Editing an antibody Fv against a HigA antitoxin

The starting design is an antibody Fv set against a HigA family addiction module antidote protein from Pseudomonadota. In this document, all structures and binding effects are computed rather than observed. Residues are numbered sequentially along each chain, not by an antibody numbering scheme.

Target: MAARKIKLTHPGKILREEFIEPVGLSAYALAKALGVPLPRVNDIVREKRSISPEMAALLSAYFGTSDGYWINLQAHFDLEKAKDKVGKQAARISPHPHGADGTLQPV

Starting design: VH: EVQLQQSGAELVRAGSSVKMSCKASGYTFTSYAMNWVKQRPGQGLEWIGYIYPYTDKTKYNEKFKGKTTLTVDKSSSTAYMQLRSLTSEDSAVYFCARHPLPGFHLAMDYWGQGTTLTVSS VL: DISMTQGTSSLSARLGDRVTISCRASQDVFLFLNWYQQKPDGTVSLLIYYTSNLESGVPSRFSGSGSGTDYSLTISTLEQEDIATYFCQQTLYYPYTFGGGTKLEIK

Here is the predicted structure of the unmutated complex.
Amino acid sequence: MAARKIKLTHPGKILREEFIEPVGLSAYALAKALGVPLPRVNDIVREKRSISPEMAALLSAYFGTSDGYWINLQAHFDLEKAKDKVGKQAARISPHPHGADGTLQPV
Amino acid sequence: EVQLQQSGAELVRAGSSVKMSCKASGYTFTSYAMNWVKQRPGQGLEWIGYIYPYTDKTKYNEKFKGKTTLTVDKSSSTAYMQLRSLTSEDSAVYFCARHPLPGFHLAMDYWGQGTTLTVSS
Amino acid sequence: DISMTQGTSSLSARLGDRVTISCRASQDVFLFLNWYQQKPDGTVSLLIYYTSNLESGVPSRFSGSGSGTDYSLTISTLEQEDIATYFCQQTLYYPYTFGGGTKLEIK
């Protein structure tokens, strides 16, 4: 019933497995099409490098995804990873007082 | 008109293997991945895996790795699923279903009619 | 594995009612949530992809919404042909998992 915590999906895994591998595209060919150095693409598809906002825009233009597809995947991945890192610290924070409507209470 | 025509019902003995087919027509076969989904009565749906016909690359649910082999024949636009070492747990309806490339959301936009497999002891 | 929980396995409603079917993921699936309809004859079709996008040919009385872990499918005005079982599916985390289904019946 209770699921173990699932390994987070790096956006590079999605790029590799769902965008380039299915059609036989190489990291070299993609880097050439985007006008970026091969190591940048290669490191992303190897899940060693984040997708920067600039790279996200290029990928969206090349593959025809929505404006936010890649940057939002990266932000989600980064946030979930950060939650794992700071979980104990975050649990110790005393929330600032909120009203019943969820607004912050003045000091 | 898009069609995914699956092979007929199978009644097989425990311990044997079965290979079922899914013939695609009405679209460019290599522009879509082919998924397979298991449905046992009262158990809902389980994703088995998919195959990319252009590259023959596969992705499997780990639960079905070792149990299943997915293949395609591009010349006949047909996808195949082999199940081995059959037990009563394998008795189910099996669907093929495509998703478009690139795999933005992996939504299966067209489903075959299903193939019923009954495994007898 | 991410578990997908549909809160009710069976739901009865009258023709013309507004019907909402819920789906909850065991962790944030970031809008990678699809809805399928299975008719009594076993036929399965896609209704909604990526939380809220209506598949071509699906009646506009169907809509999807949600975010994070909580998603829903709404039928604004229930019709006889909507008698079916409805499944949600997440596609962000491997392996891609389905909800247990909600069978919709006429009261």

Heavy-chain CDR-H2 and CDR-H3 surround a target helix bearing Glu17, Glu18 and Phe19, and the following loop with Glu21, Pro22 and Val23. Light-chain CDR-L1 lies along the target's helical Tyr69, Asn72, Leu73 and His76, while CDR-L3 meets its loop from Ile6 to Thr9. Each variant is compared with the baseline, the best design so far.

The first variant combines heavy-chain G103D and light-chain F30D. Gly103 forms a backbone hydrogen bond with target Glu18, and Phe30 rests against target Asn72, Leu73 and His76. The variant is predicted to bind far worse, and the baseline stands. It cannot be placed reliably on the target. A carboxylate could be unwelcome beside either Glu18 or Leu73.

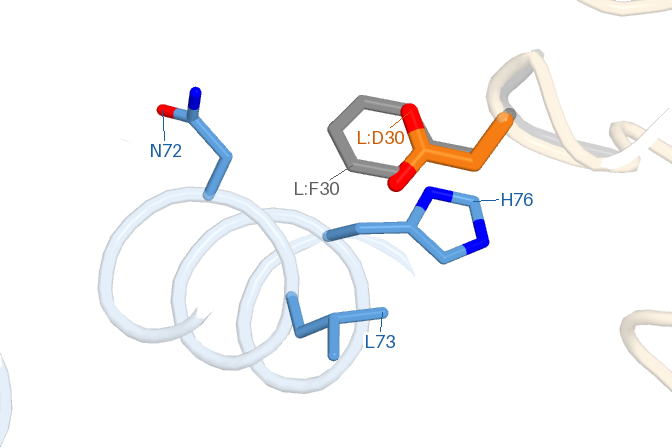
Light-chain F30D, overlaid on the earlier design's pose near target Asn72, Leu73 and His76, with the old side chain gray, the new one orange and target residues blue. Here and below, any dashes link polar atoms that lie close in one sampled model; some don't hold up in repeat predictions, and the text doesn't count them.

Light-chain Y93V replaces a tyrosine that covers target Ile6, Leu8 and Thr9 and hydrogen-bonds to His76. Swapped into the baseline, it impairs predicted binding and is dropped. The pose becomes uncertain, perhaps because valine is too short to bridge loop and helix and has no hydroxyl.

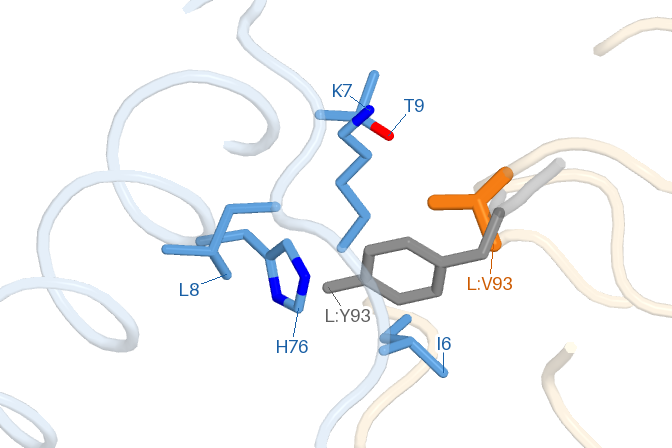
Light-chain Y93V with target Ile6 through Thr9 and His76.

Consider light-chain Y94K, at a tyrosine that only grazes target Ile6. It improves predicted binding and joins the baseline. Lys94 forms salt bridges with target Glu17 and Glu18. Heavy-chain Lys59 trades its bridge to Glu18 for one to Glu21 and no longer crowds target Lys13, while light-chain Tyr96 gains a hydrogen bond to Glu18. An underused position now complements an acidic patch, which probably explains the gain.

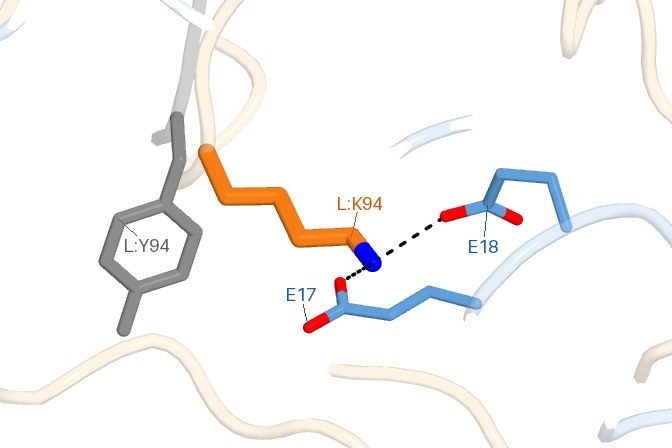
Light-chain Y94K with target Glu17 and Glu18.

Light-chain D28E lengthens an aspartate that touches target His76 and lies near the like-charged Glu80. The variant is predicted to lower affinity and is set aside. Glu28 has the same neighbors, so the repulsion persists, but the contacts do not explain why it fares worse.

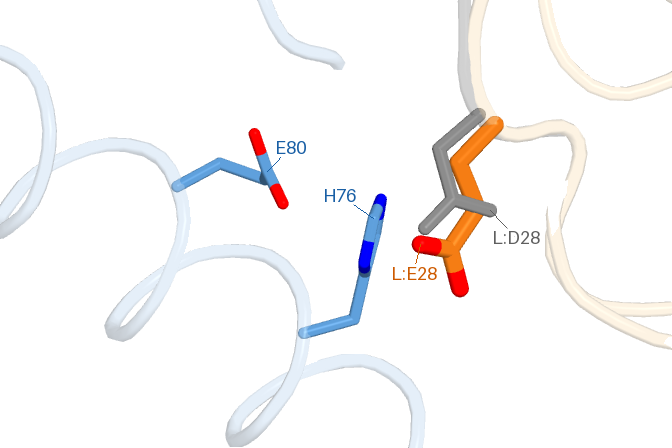
Light-chain D28E with target His76 and Glu80.

Light-chain F30W enlarges the ring lying against target Asn72, Leu73 and His76. Predicted affinity stays about level, and the baseline is unchanged. Trp30 retains Leu73 and His76 but loses Asn72, suggesting that extra bulk finds nothing useful to cover.

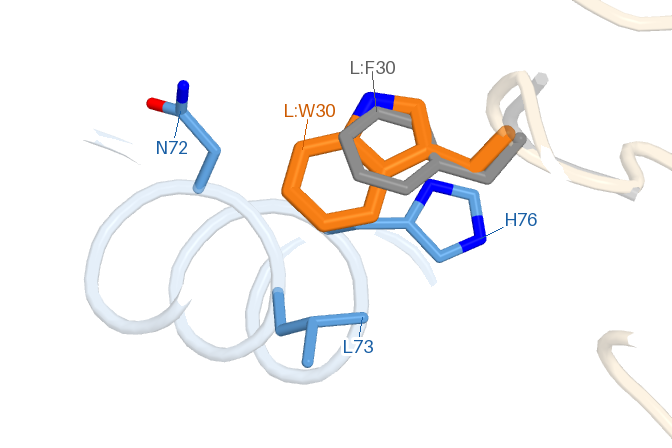
Light-chain F30W with target Asn72, Leu73 and His76.

Heavy-chain F104G removes the side chain from a residue that meets target Tyr69 through both its ring and a backbone hydrogen bond. The variant is predicted to bind about as well and is not adopted. Gly104 keeps the hydrogen bond, and heavy-chain Pro102 picks up target Phe63. The ring appears dispensable, possibly because neighboring contacts compensate.

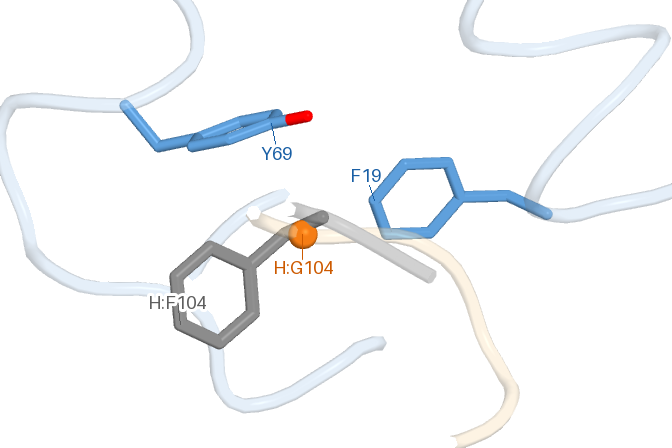
Heavy-chain F104G with target Phe19 and Tyr69.

Heavy-chain Y52G comes with light-chain F32D. Tyr52 hydrogen-bonds to target Glu18 and the Glu17 backbone and leans on Pro22, while Phe32 covers target Tyr69 and Leu73. Together the edits severely impair predicted binding and are discarded. No dependable pose emerges. Stripping one ring and putting a charge against a hydrophobic surface could each be costly.

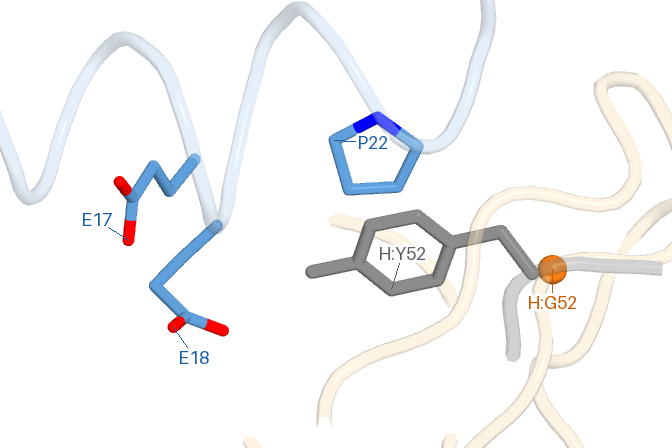
Heavy-chain Y52G with target Glu17, Glu18 and Pro22.

Now take light-chain F30L, which returns to the phenylalanine on target Asn72, Leu73 and His76. It improves computed binding and is carried forward. Leu30 holds Leu73 and His76. Nearby, light-chain Leu92 and Tyr93 gain contact with His76, the latter through a hydrogen bond, although the light chain loses some hold on target Ile6. A smaller side chain may let CDR-L3 settle against the helix.

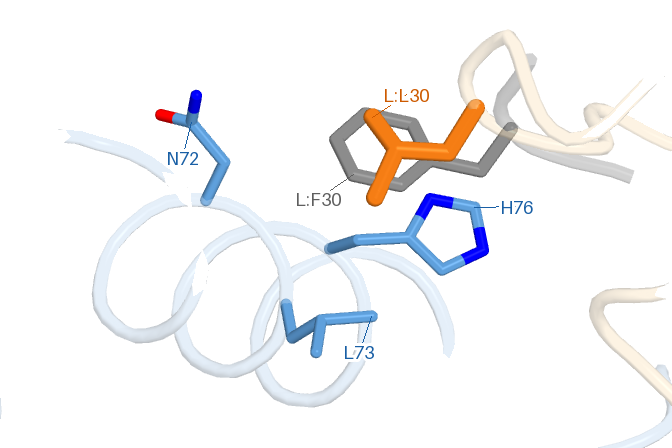
Light-chain F30L with target Asn72, Leu73 and His76.

Heavy-chain Y52V and G103S alter the tyrosine spanning target Glu17, Glu18, Glu21 and Pro22, and the glycine bonded to the Glu18 backbone. The pair is predicted to lower affinity and is not kept. Ser103 preserves the backbone bond and adds another hydrogen bond to Glu18, but Val52 reaches only Pro22. Heavy-chain Lys59 shifts from Glu21 to Glu18, and light-chain Lys94 loses Glu17. This disturbed charge network may be the cost, with either edit responsible.

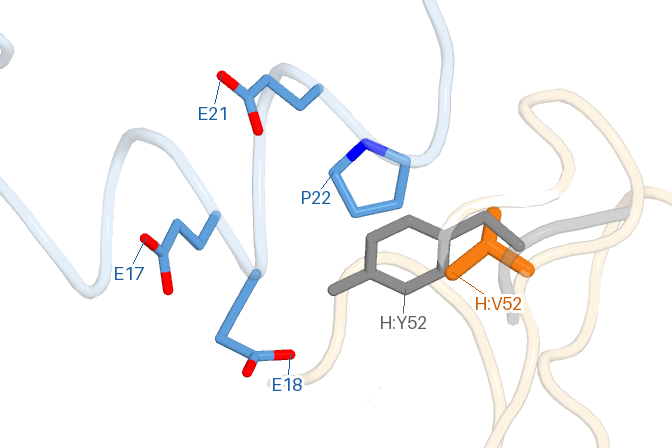
Heavy-chain Y52V with target Glu17, Glu18, Glu21 and Pro22.

Heavy-chain Y50F deletes the hydroxyl that hydrogen-bonds to target Glu18. Predicted affinity falls sharply, so Tyr50 stays. Phe50 makes only glancing contact with Glu18. A carboxylate enclosed by an interface needs polar partners in place of water, which likely makes this small deletion so expensive.

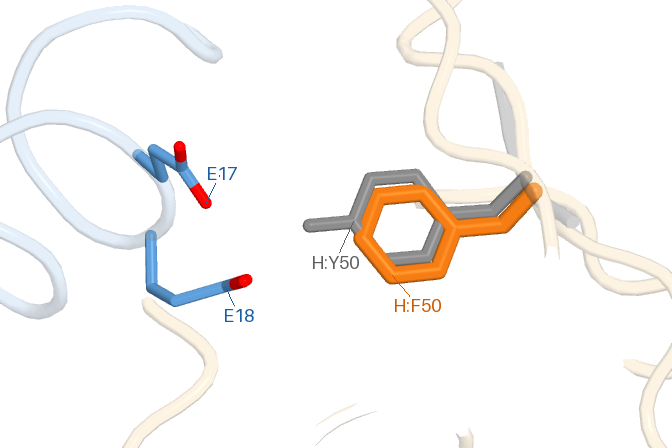
Heavy-chain Y50F with target Glu17 and Glu18.

Light-chain L92I and Y93E change adjacent residues. Leu92 rests on target His76, and Tyr93 hydrogen-bonds to it while lying along Lys7, Leu8 and Thr9. The variant is predicted to bind worse, and the baseline holds. Ile92 merely brushes target Thr9, Ile14 and Leu73, and Glu93 retains only Lys7. Both let go of His76, a plausible source of the loss.

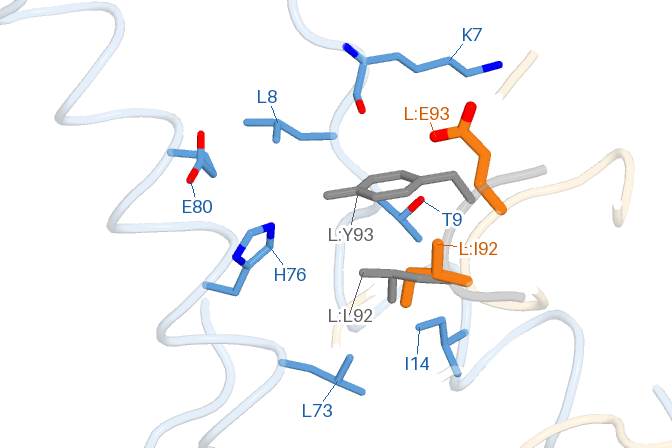
Light-chain L92I and Y93E with target Lys7 through Thr9, Ile14, Leu73 and His76.

Light-chain L30N puts a polar residue of similar size where leucine touches target Leu73 and His76. In the baseline, it leaves predicted binding essentially unaltered, and Leu30 remains. Asn30 keeps His76 and exchanges the Leu73 contact for a hydrogen bond to the Asn72 backbone, apparently an even trade.

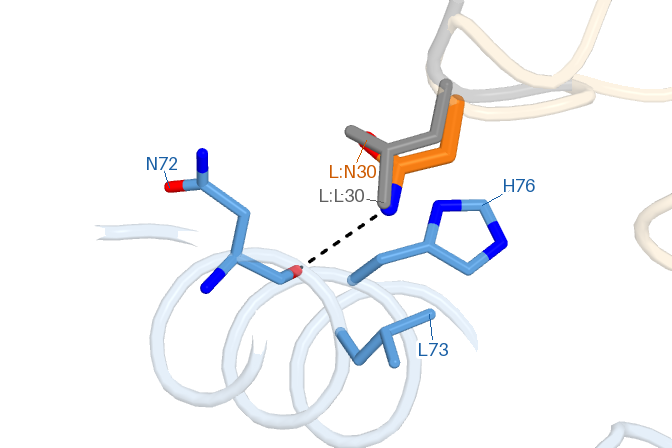
Light-chain L30N with target Asn72, Leu73 and His76.

Consider light-chain L92I alone, again at the leucine against target His76. It worsens predicted binding and is left out. Ile92 only skims target Ile14 and Leu73, and light-chain Leu30 loses Leu73. Branching closer to the backbone seems to spoil the fit. This edit thus carries a penalty even without Y93E.

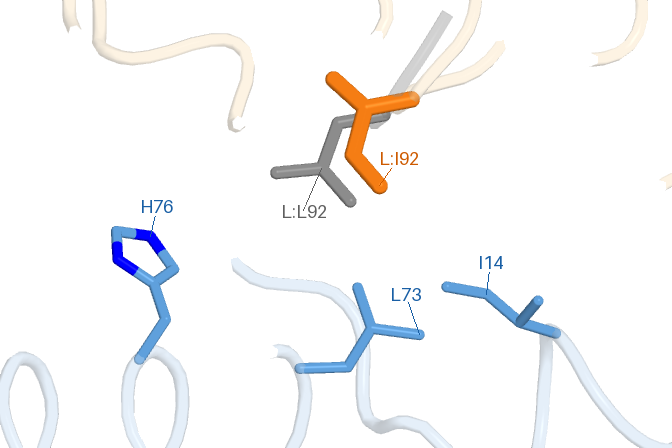
Light-chain L92I with target Ile14, Leu73 and His76.

Heavy-chain G103A is paired with light-chain Y93R. Gly103 supplies the backbone bond to target Glu18, and Tyr93 links the target's Lys7 to Thr9 stretch with His76. The variant is predicted to lower affinity greatly and is dropped. Arg93 hydrogen-bonds to Thr9 and the backbones of Lys7 and Leu8, yet both it and light-chain Leu92 lose His76. Ala103 loses the Glu18 bond. The new bonds seem unable to repay these losses, though the edits' shares cannot be separated.

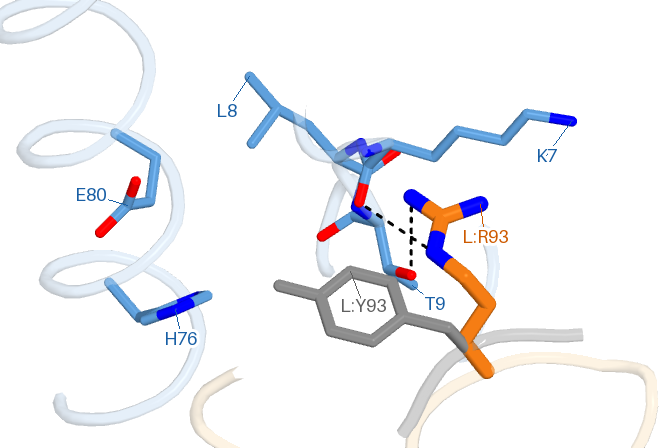
Light-chain Y93R with target Lys7, Leu8, Thr9 and His76.

Heavy-chain Y52H and F104L change two aromatics. Tyr52 hydrogen-bonds to target Glu17 and Glu18 and touches Glu21 and Pro22, while Phe104 contacts target Phe19 and Thr65 and bonds through its backbone to Tyr69. Predicted affinity rises, and both edits enter the baseline. His52 retains only Pro22. Leu104 keeps the phenylalanine's contacts and also nestles against Tyr69, while heavy-chain Tyr50 fits closer to Glu18. Better packing may outweigh the lost hydrogen bonds, including that of light-chain Tyr96, but neither edit can be credited alone.

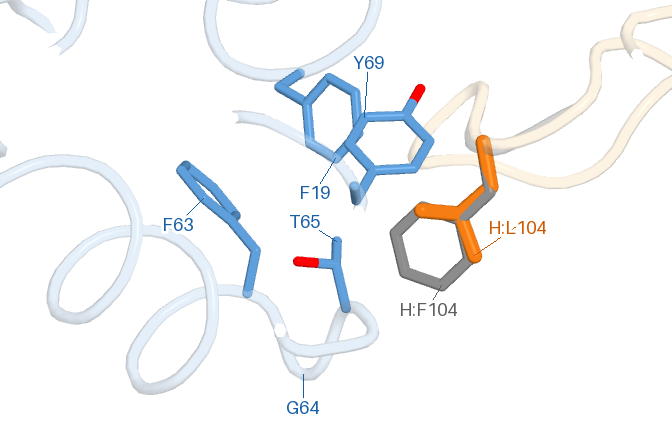
Heavy-chain F104L with target Phe19, Thr65 and Tyr69.

Heavy-chain L106F enlarges a leucine lying against target Glu18. The variant is predicted to bind far worse and is discarded. Phe106 still touches Glu18, while heavy-chain Lys59 loses its salt bridge to Glu21. The ring may crowd this region, though the contacts hardly account for so large a drop.

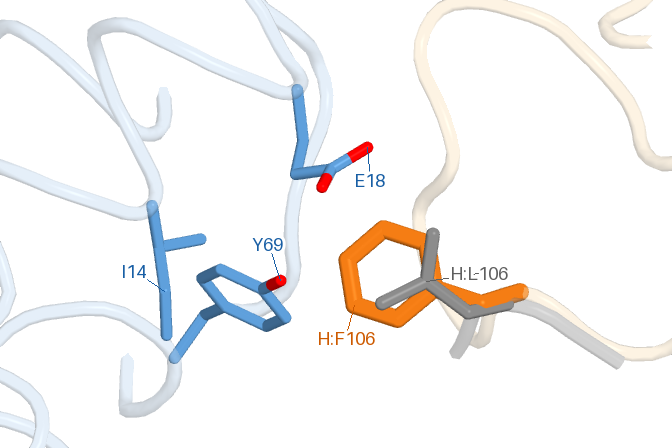
Heavy-chain L106F with target Ile14, Glu18 and Tyr69.

Heavy-chain Y54W replaces the tyrosine resting on target Val23. The change makes little difference to predicted binding and is not retained. Trp54 touches the same valine and gains no partner, so either ring seems to suffice.

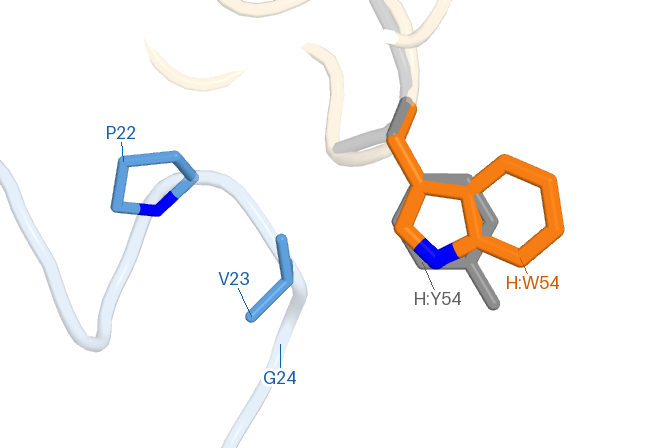
Heavy-chain Y54W with target Pro22, Val23 and Gly24.

The best design carries light-chain Y94K and F30L with heavy-chain Y52H and F104L. It is predicted to bind far better than the start, and its interface is modelled with confidence.

Final design: VH: EVQLQQSGAELVRAGSSVKMSCKASGYTFTSYAMNWVKQRPGQGLEWIGYIHPYTDKTKYNEKFKGKTTLTVDKSSSTAYMQLRSLTSEDSAVYFCARHPLPGLHLAMDYWGQGTTLTVSS VL: DISMTQGTSSLSARLGDRVTISCRASQDVLLFLNWYQQKPDGTVSLLIYYTSNLESGVPSRFSGSGSGTDYSLTISTLEQEDIATYFCQQTLYKPYTFGGGTKLEIK

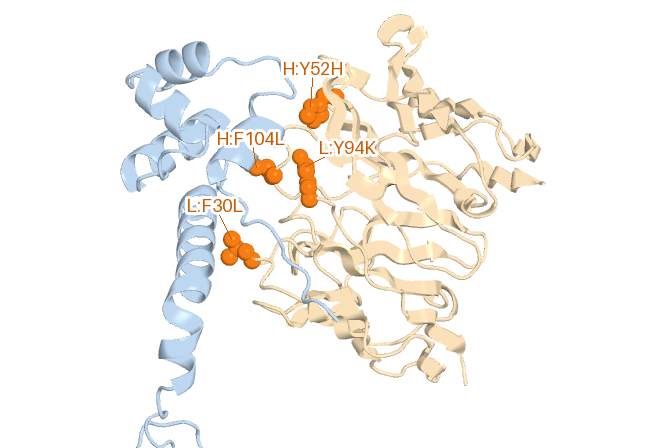
The final complex, with the target pale blue, the binder pale orange and side chains that differ from the start as orange spheres.

Against this target, the predictions favor positive charge and hydrogen-bond donors around Glu17, Glu18 and Glu21. Light-chain Lys94 and heavy-chain Lys57 and Lys59 supply the charge, and heavy-chain Tyr50 the key hydroxyl. Nearby, they favor leucine over phenylalanine at heavy-chain 106. Glycine is the safer choice at heavy-chain 103, although its replacements all came with other edits. Heavy-chain His52 and Leu104 are favored as a pair, against target Pro22 and the surface around Phe19 and Tyr69.

Around target Leu73 and His76, the predictions favor light-chain Leu92, Tyr93 to bridge to the Ile6 to Thr9 loop, and a medium-sized neutral residue, leucine or asparagine, at light-chain 30. They give no reward for tryptophan at light-chain 30 or heavy-chain 54. They argue against glutamate at light-chain 28, against giving up contact with His76 and, less certainly, against acidic side chains facing Leu73.